# Side-chain requirements of a minibinder against the probable sigma factor RfaY

## The starting design

The target is the probable RNA polymerase sigma factor RfaY from Pirellulaceae, and the binder is a 74-residue, three-helix miniprotein.

Target sequence: MNTNTPTAVLAAQWVRAQPAVAAFITSMIPDFHDAEEILQQTAVTATEKFAEYDSERPFIAWAIGLARIEALRFRQSRGRDRHVFDSEMLDLMAEAVEQEHKQAAEVRTALKTCLQKTSGRVRQVHELHYGKGMTPRAIAQHLATTENSIFVALHRARNVLRQCIGQQLSRNEA

Starting design: MEDDEEFKFFADLAREAYRDFIRHARKRGMSEDEIELILSAFARIMERFREDPGSEYVIARLFDKIKEVVRRYR

Computed backbone of the complex, before any changes:
Amino acid sequence: MNTNTPTAVLAAQWVRAQPAVAAFITSMIPDFHDAEEILQQTAVTATEKFAEYDSERPFIAWAIGLARIEALRFRQSRGRDRHVFDSEMLDLMAEAVEQEHKQAAEVRTALKTCLQKTSGRVRQVHELHYGKGMTPRAIAQHLATTENSIFVALHRARNVLRQCIGQQLSRNEA
Amino acid sequence: MEDDEEFKFFADLAREAYRDFIRHARKRGMSEDEIELILSAFARIMERFREDPGSEYVIARLFDKIKEVVRRYR
Repeated sequence: MNTNTPTAVLAAQWVRAQPAVAAFITSMIPDFHDAEEILQQTAVTATEKFAEYDSERPFIAWAIGLARIEALRFRQSRGRDRHVFDSEMLDLMAEAVEQEHKQAAEVRTALKTCLQKTSGRVRQVHELHYGKGMTPRAIAQHLATTENSIFVALHRARNVLRQCIGQQLSRNEA
Repeated sequence: MEDDEEFKFFADLAREAYRDFIRHARKRGMSEDEIELILSAFARIMERFREDPGSEYVIARLFDKIKEVVRRYR
């Protein structure tokens, strides 16, 4: 069997992308039946335009782009509030869905890597709170310090790890 | 057990970004209704990916980016 036919390639790519495309549409269109109709229309449009798809670009990004157009047309025809869901906002939402689809395992791996690089107070309070489930009060008693000191340390620990994770993910993009 | 711990960490990151977004949006004059609409949209995205703690981190990053868009709002 030749699995490289355009129909076979589209079907395989669509099956993988559809959950993310559906999530994007549902986030913008509250009515389940309307969202389902837009998803179906997006699939039809993807089939009609597959010859135009640039295979050097991620299929899911292309498919979400199609869904974005369909969702915008739907909202314009219904007179929905467009001030919140302008094109920049829809782009950001599509980016979030695409990144979640591609990067969830990478984010968890990056956290593990960043914890191995982290030492001292940052690692200690993170492990006591998130690893052992200790409350800030219990950690304060354990470390002979104030509860407020632990709140500050946990906030700092989250910021340090957030920054480290972002740096790890940026390196993987290059 | 480890997944629950990672989820809690990432959920805390998202909550902090959520609070920062709300404070920033209010300063830029966005109405409470508009803010809730944005938060509701992201809640629906999160519900779709609930089993993956990495999705909370993606949402936290997204709130940082949306603050730039809201800076231009009005």

Binder helix 1 sets F9 among target L111, H126, Y130, R158 and L161, with F10 nearby against target V107 and L111. Helix 2 runs from target V84 and F85 past M93 toward target A23, T26 and S27. Helix 3 lies along the target helix bearing L92, A96 and E100, while binder Y57 reaches target I165 and L169. Acidic binder side chains pair with target R108, R158 and R162.

All structures and binding changes described here come from computational prediction, not from measurement. Each candidate carries one or two substitutions and is compared with the incumbent, the best design up to that point.

## Helices 2 and 3

The first candidate combines A41L in helix 2 with I66T in helix 3, and the modelled interface is essentially unchanged. Binder A41 sits against target F85 and M93, whereas the larger leucine meets target L90. The smaller, polar T66 gives up the isoleucine's packing on target M89 and L92 and only grazes M93. The binder shifts, and its R44 loses hydrogen bonds to the backbone of target T26 and S27. The new placement appears to be an even trade, and the starting design remains the incumbent.

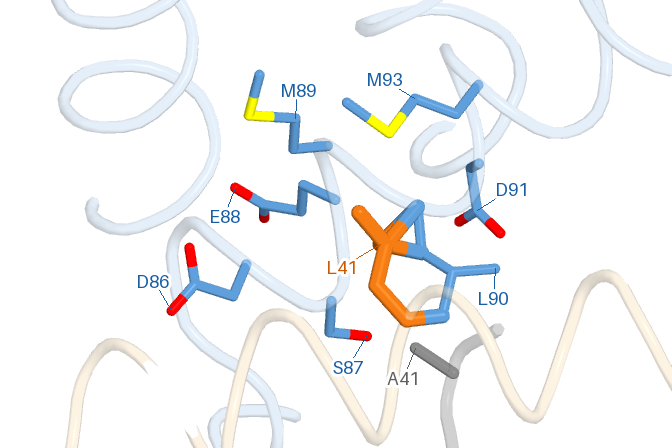
The A41L site, with the old side chain in gray, the new one in orange, and target residues including M89, L90 and M93 in blue. These views use one predicted model apiece and draw its polar contacts as dashes; some don't hold up in repeat predictions, and the text doesn't count them.

With V58I in helix 3, the modelled interface improves. The valine rests on target A96 and E100, and the isoleucine on A96 and Q99. Its extra carbon plausibly fills the space beside the small target alanine more fully. Elsewhere, binder Y57 gains a hydrogen bond to the backbone of target R162, while binder E16 loses one to target H155. This candidate becomes the incumbent.

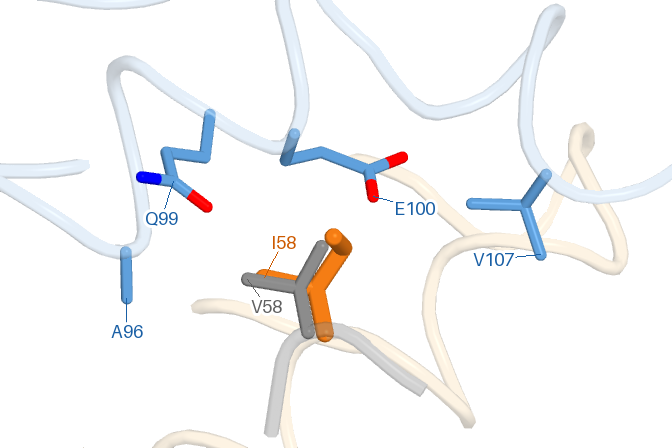
V58I beside target A96, Q99, E100 and V107.

E34D in helix 2 leaves the modelled interface about the same. Both acids lie against target V84, so the shorter side chain seems to cost little here, although binder I58 loses contact with target A96. The substitution is not kept.

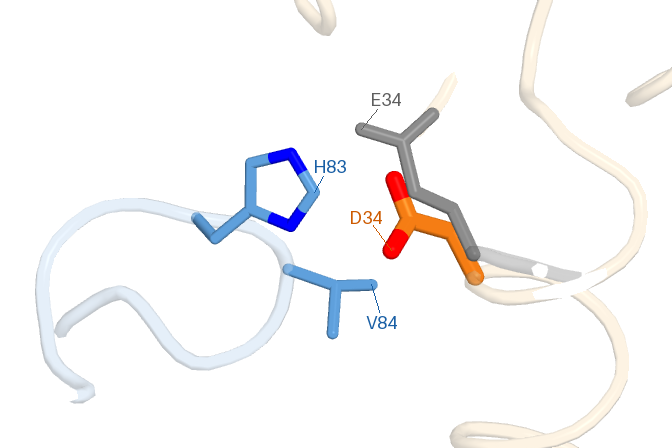
E34D with target H83 and V84.

## Helix 1 and the neighboring face of helix 3

The next candidate carries E16P in helix 1, and the modelled interface deteriorates sharply. Binder E16 lies along target R158 and forms a salt bridge with it, but the proline variant cannot be placed on the target with confidence. Proline removes the charge and lacks the backbone NH that a helix needs for hydrogen bonding. Either defect could be responsible, and E16 stays.

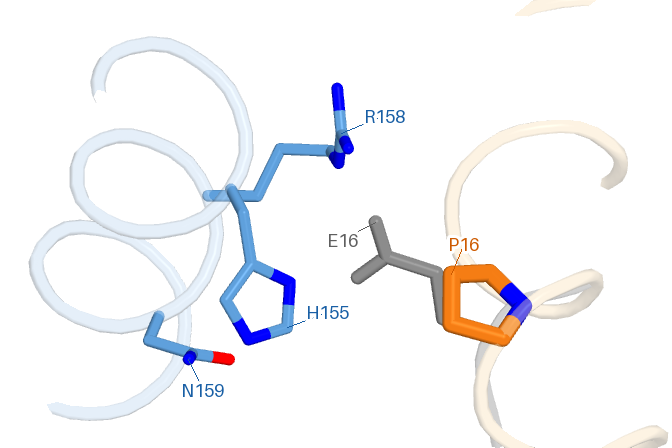
E16P, with the variant laid onto the earlier design's pose, near target H155, R158 and N159.

K8R, also in helix 1, makes no appreciable difference to the modelled interface. The arginine preserves the lysine's packing on target Y130 and adds a hydrogen bond to that residue's backbone, while binder D12 gains a salt bridge with target R158. These additions bring no net benefit, perhaps because exposed polar groups are already well served by water. The incumbent stands.

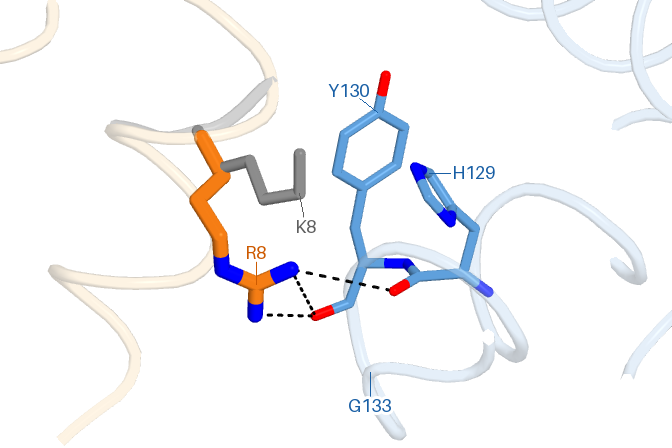
K8R next to target H129, Y130 and G133.

Reversing a charge in helix 3 with R61E improves the modelled interface. The arginine hydrogen-bonds to target Q99 and Q103, whereas the glutamate forms a salt bridge with target R162. An acid probably suits the neighborhood of that arginine better than another positive charge does. Binder I58 also picks up target A104, and the hydrogen bonding around target R162 changes: binder Y57 loses its bond and the backbone of binder A60 gains one. Binder I45 leaves target V97. R61E joins V58I in the incumbent.

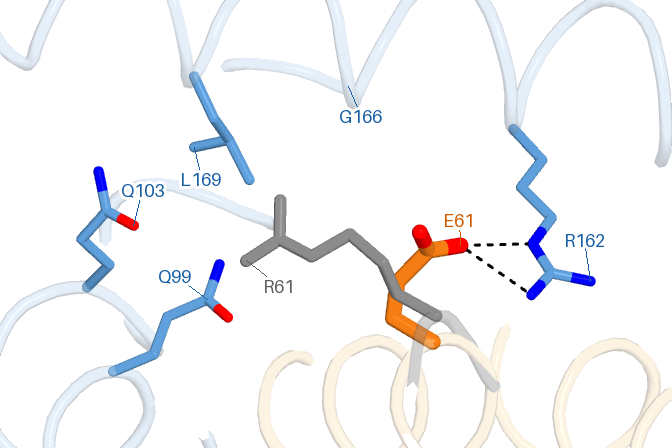
R61E among target Q99, Q103, R162, G166 and L169.

When E6I in helix 1 is paired with I58V in helix 3, the modelled interface deteriorates. Binder I6 keeps the glutamate's packing on target R108 and adds L111, but offers the arginine no countercharge. V58 retains target A96 and Q99 while losing E100 and A104. That loss fits the earlier preference for isoleucine, though the contributions of the two substitutions cannot be separated. Neither is kept.

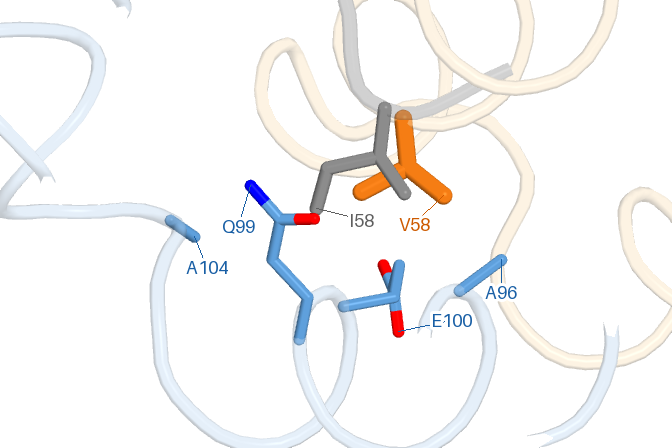
I58V facing target A96, Q99, E100 and A104.

F10N in helix 1 causes a large deterioration of the modelled interface. The phenylalanine covers a nonpolar patch formed by target V107, L111 and I165, and with asparagine the prediction settles on no reliable arrangement of the complex. A small amide is a poor match for these aliphatic side chains and is also less favorable in a helix, which may explain the result. F10 is retained.

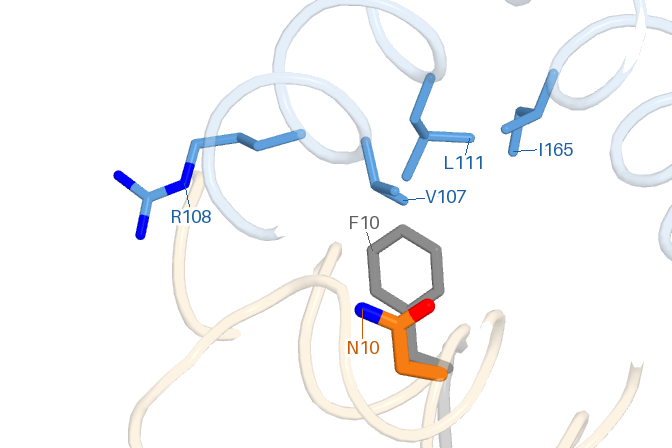
F10N with target V107, R108, L111 and I165.

For E5K, near the start of helix 1, the modelled interface holds steady. The glutamate lies against target Y130 and G131, while the lysine stays on G131 and hydrogen-bonds to its backbone. Binder I45 regains target V97. This peripheral position appears to accept either charge, and the incumbent is unchanged.

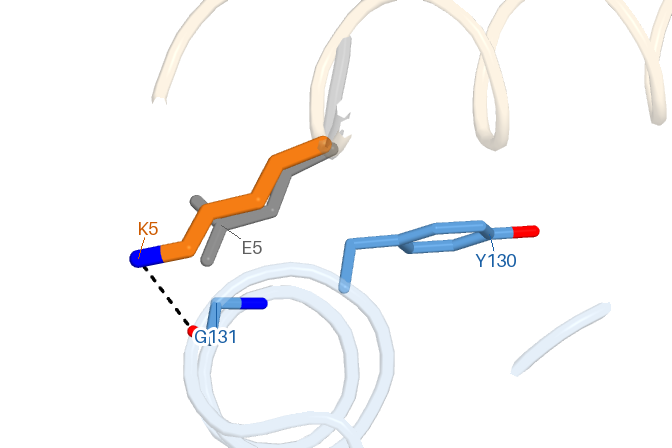
E5K beside target Y130 and G131.

## Helix 2, the loops and the flanking helices

A candidate bearing R48D in helix 2 and Y73R in the C-terminal tail improves the modelled interface. Binder R48 rests on target A23, whereas D48 forms a salt bridge with target R68. Y73 only brushes target H83, V84 and D86, but R73 hydrogen-bonds to the backbone of H83 and V84.

Helix 2 also changes partners. Binder R44 and I45 leave target T26, S27 and P30, with the R44 backbone now bonding to target R68 and I45 meeting target I69. Binder A41 gains target M93. Both new side chains complement their surroundings, so neither can take sole credit, and both enter the incumbent.

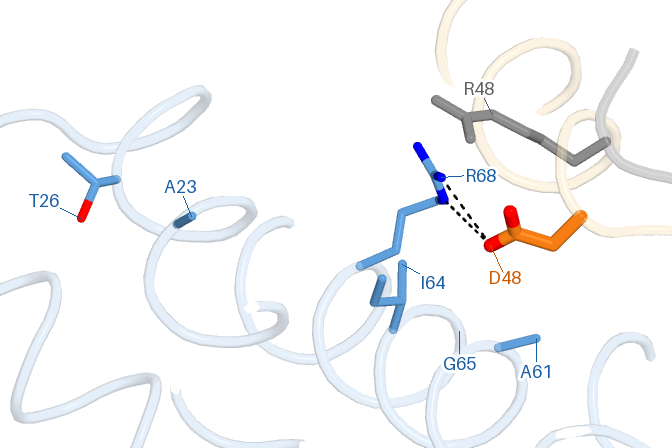
R48D with target A23, T26, I64, G65 and R68.

With F9L in helix 1, the modelled interface deteriorates severely. The phenylalanine sits among target L111, H126, Y130, R158 and L161, while the leucine holds no consistent contact with the target. Distant contacts also disappear, including binder P53 with target R108 and binder A41 with target M93. Hydrophobicity alone seems insufficient, and the site probably needs the reach and flat face of the ring. F9 stays.

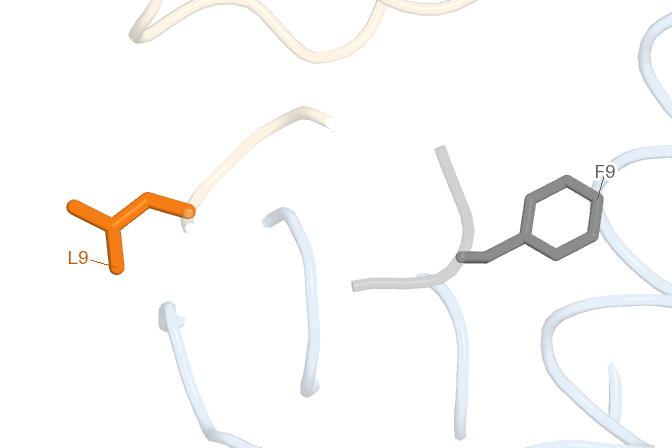
The F9L site, with the old binder laid onto the new pose.

Combining D52V, in the loop before helix 3, with V69L in that helix makes the modelled interface deteriorate markedly. D52 lies at the fringe of target A104 and R108, and V52 is similarly marginal beside target E100 and A104. L69 keeps the valine's contact with target E88 and adds M89. Binder F10 trades target I165 for R108, and binder A41 and I45 lose target M93 and I69, respectively. The fit seems disturbed well beyond the substituted sites, and the candidate is dropped.

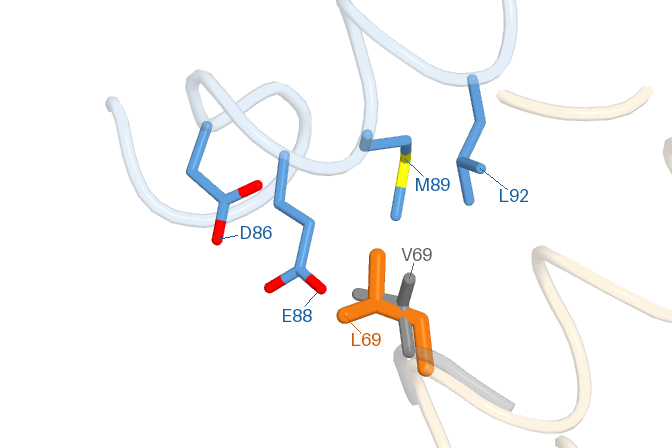
V69L near target D86, E88, M89 and L92.

E6A in helix 1 together with F49R just after helix 2 produces a steep deterioration of the modelled interface. Alanine forfeits the salt bridge from binder E6 to target R108 and makes only glancing contact with target L111. R49 gains a salt bridge with target E100, but gives up the phenylalanine's packing on target V97 and brings a positive charge close to target R68. Either substitution could account for the decline, and neither is carried forward.

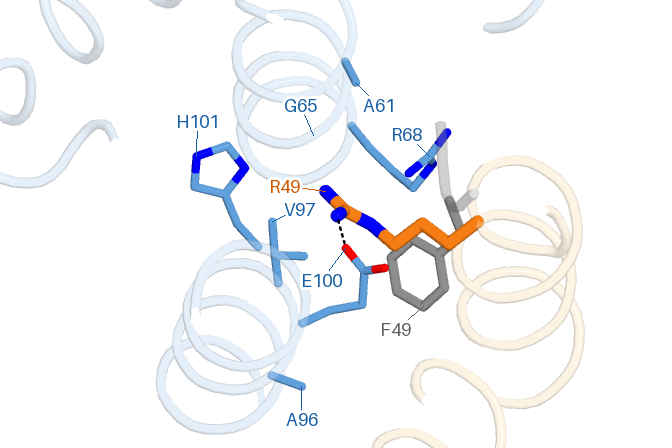
F49R among target R68, A96, V97, E100 and H101.

D52V is next tested alone, and the modelled interface deteriorates. The valine now packs on target E100, in place of the aspartate's slight contact with target A104 and R108. Binder F10 again swaps target I165 for R108, and binder R44 sits near the like charge of target R68. The local contacts explain little, but aspartate may support the loop's shape better than a branched, nonpolar residue. The decline is smaller than for the pair, suggesting that V69L adds a penalty in that combination. D52 is retained.

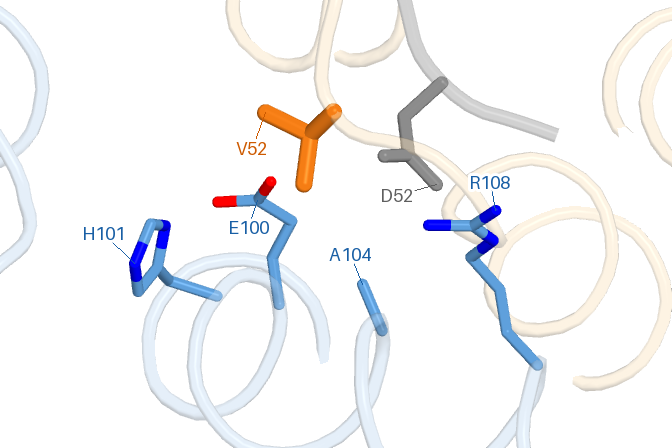
D52V with target E100, H101, A104 and R108.

L37E in helix 2 has little effect on the modelled interface. Glutamate contacts target V84 and F85 just as leucine does, presumably through the nonpolar part of its side chain. Binder I45 moves from target I69 to V97, and binder I38 loses target M89, without evident net cost. The incumbent keeps L37.

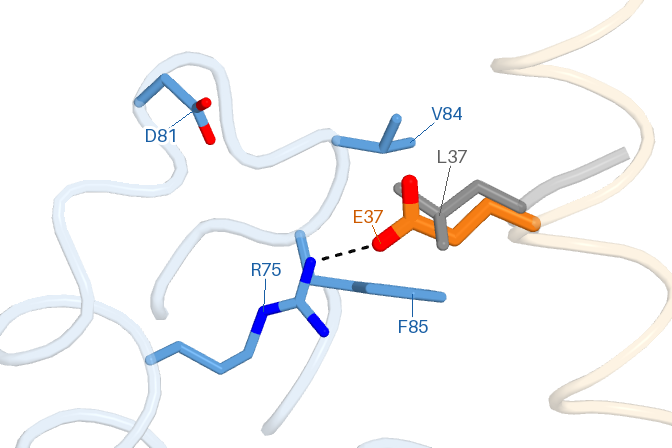
L37E near target R75, D81, V84 and F85.

With E5W in helix 1 and S55R in helix 3, the modelled interface deteriorates substantially. The glutamate lies by target Y130 and G131, whereas the tryptophan spreads over target L111, L115, H126 and Y130. R55 loses the serine's hydrogen bond to target E100 and finds no lasting partner, and binder E47 loses its salt bridge with target R68. The tryptophan may crowd the site used by binder F9, or the arginine may unsettle the start of helix 3. The pairing leaves this unresolved, and the incumbent stands.

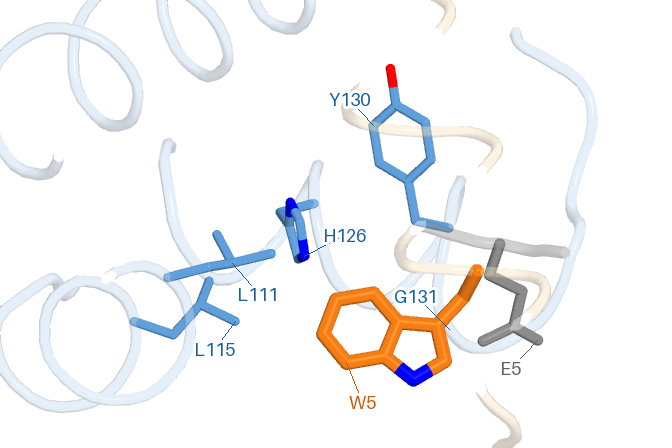
E5W against target L111, L115, H126, Y130 and G131.

## The resulting interface

The best design overall carries R48D, V58I, R61E and Y73R. Its modelled interface is greatly improved over that of the starting design and is predicted with confidence.

Final design: MEDDEEFKFFADLAREAYRDFIRHARKRGMSEDEIELILSAFARIMEDFREDPGSEYIIAELFDKIKEVVRRRR

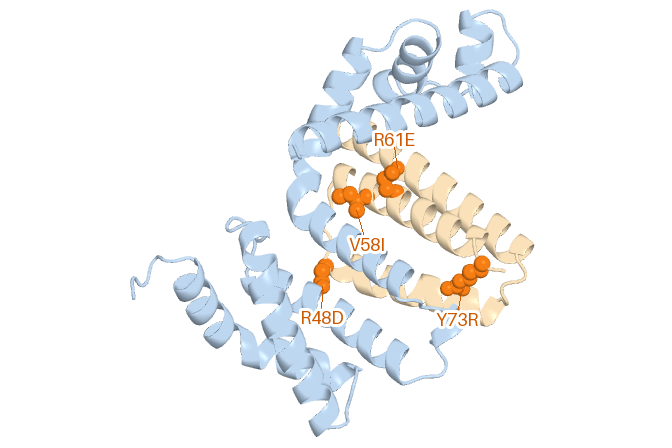
The whole final complex, with the target in pale blue, the binder in pale orange, and side chains that differ from the start as orange spheres.

## What the target favors

The predictions favor a binder anchored by phenylalanines in helix 1, with F9 in the site bounded by target L111, H126, Y130, R158 and L161, and F10 over target V107, L111 and I165. On helix 3, they prefer isoleucine to valine at position 58, beside target A96. Binder Y57, F42, L62 and F49 extend the nonpolar contact, although none is tested alone.

Around this core, the modelled interface favors acids facing the target's arginines. The clearest case is binder E61 with target R162, and the same pattern recurs in binder E16 with target R158, E6 with target R108, and D48 with target R68. D48 is supported only jointly with binder R73, which bonds to the target backbone at H83 and V84. Binder positions 5, 8, 34 and 37 each accept the polar or charged alternative tried alone.

The predictions argue against leucine at binder position 9, asparagine at 10, proline at 16 and valine at 52. Larger side chains at positions 5, 55 and 69, arginine at 49 and removal of the acid at 6 also warrant caution, though that evidence comes only from paired substitutions.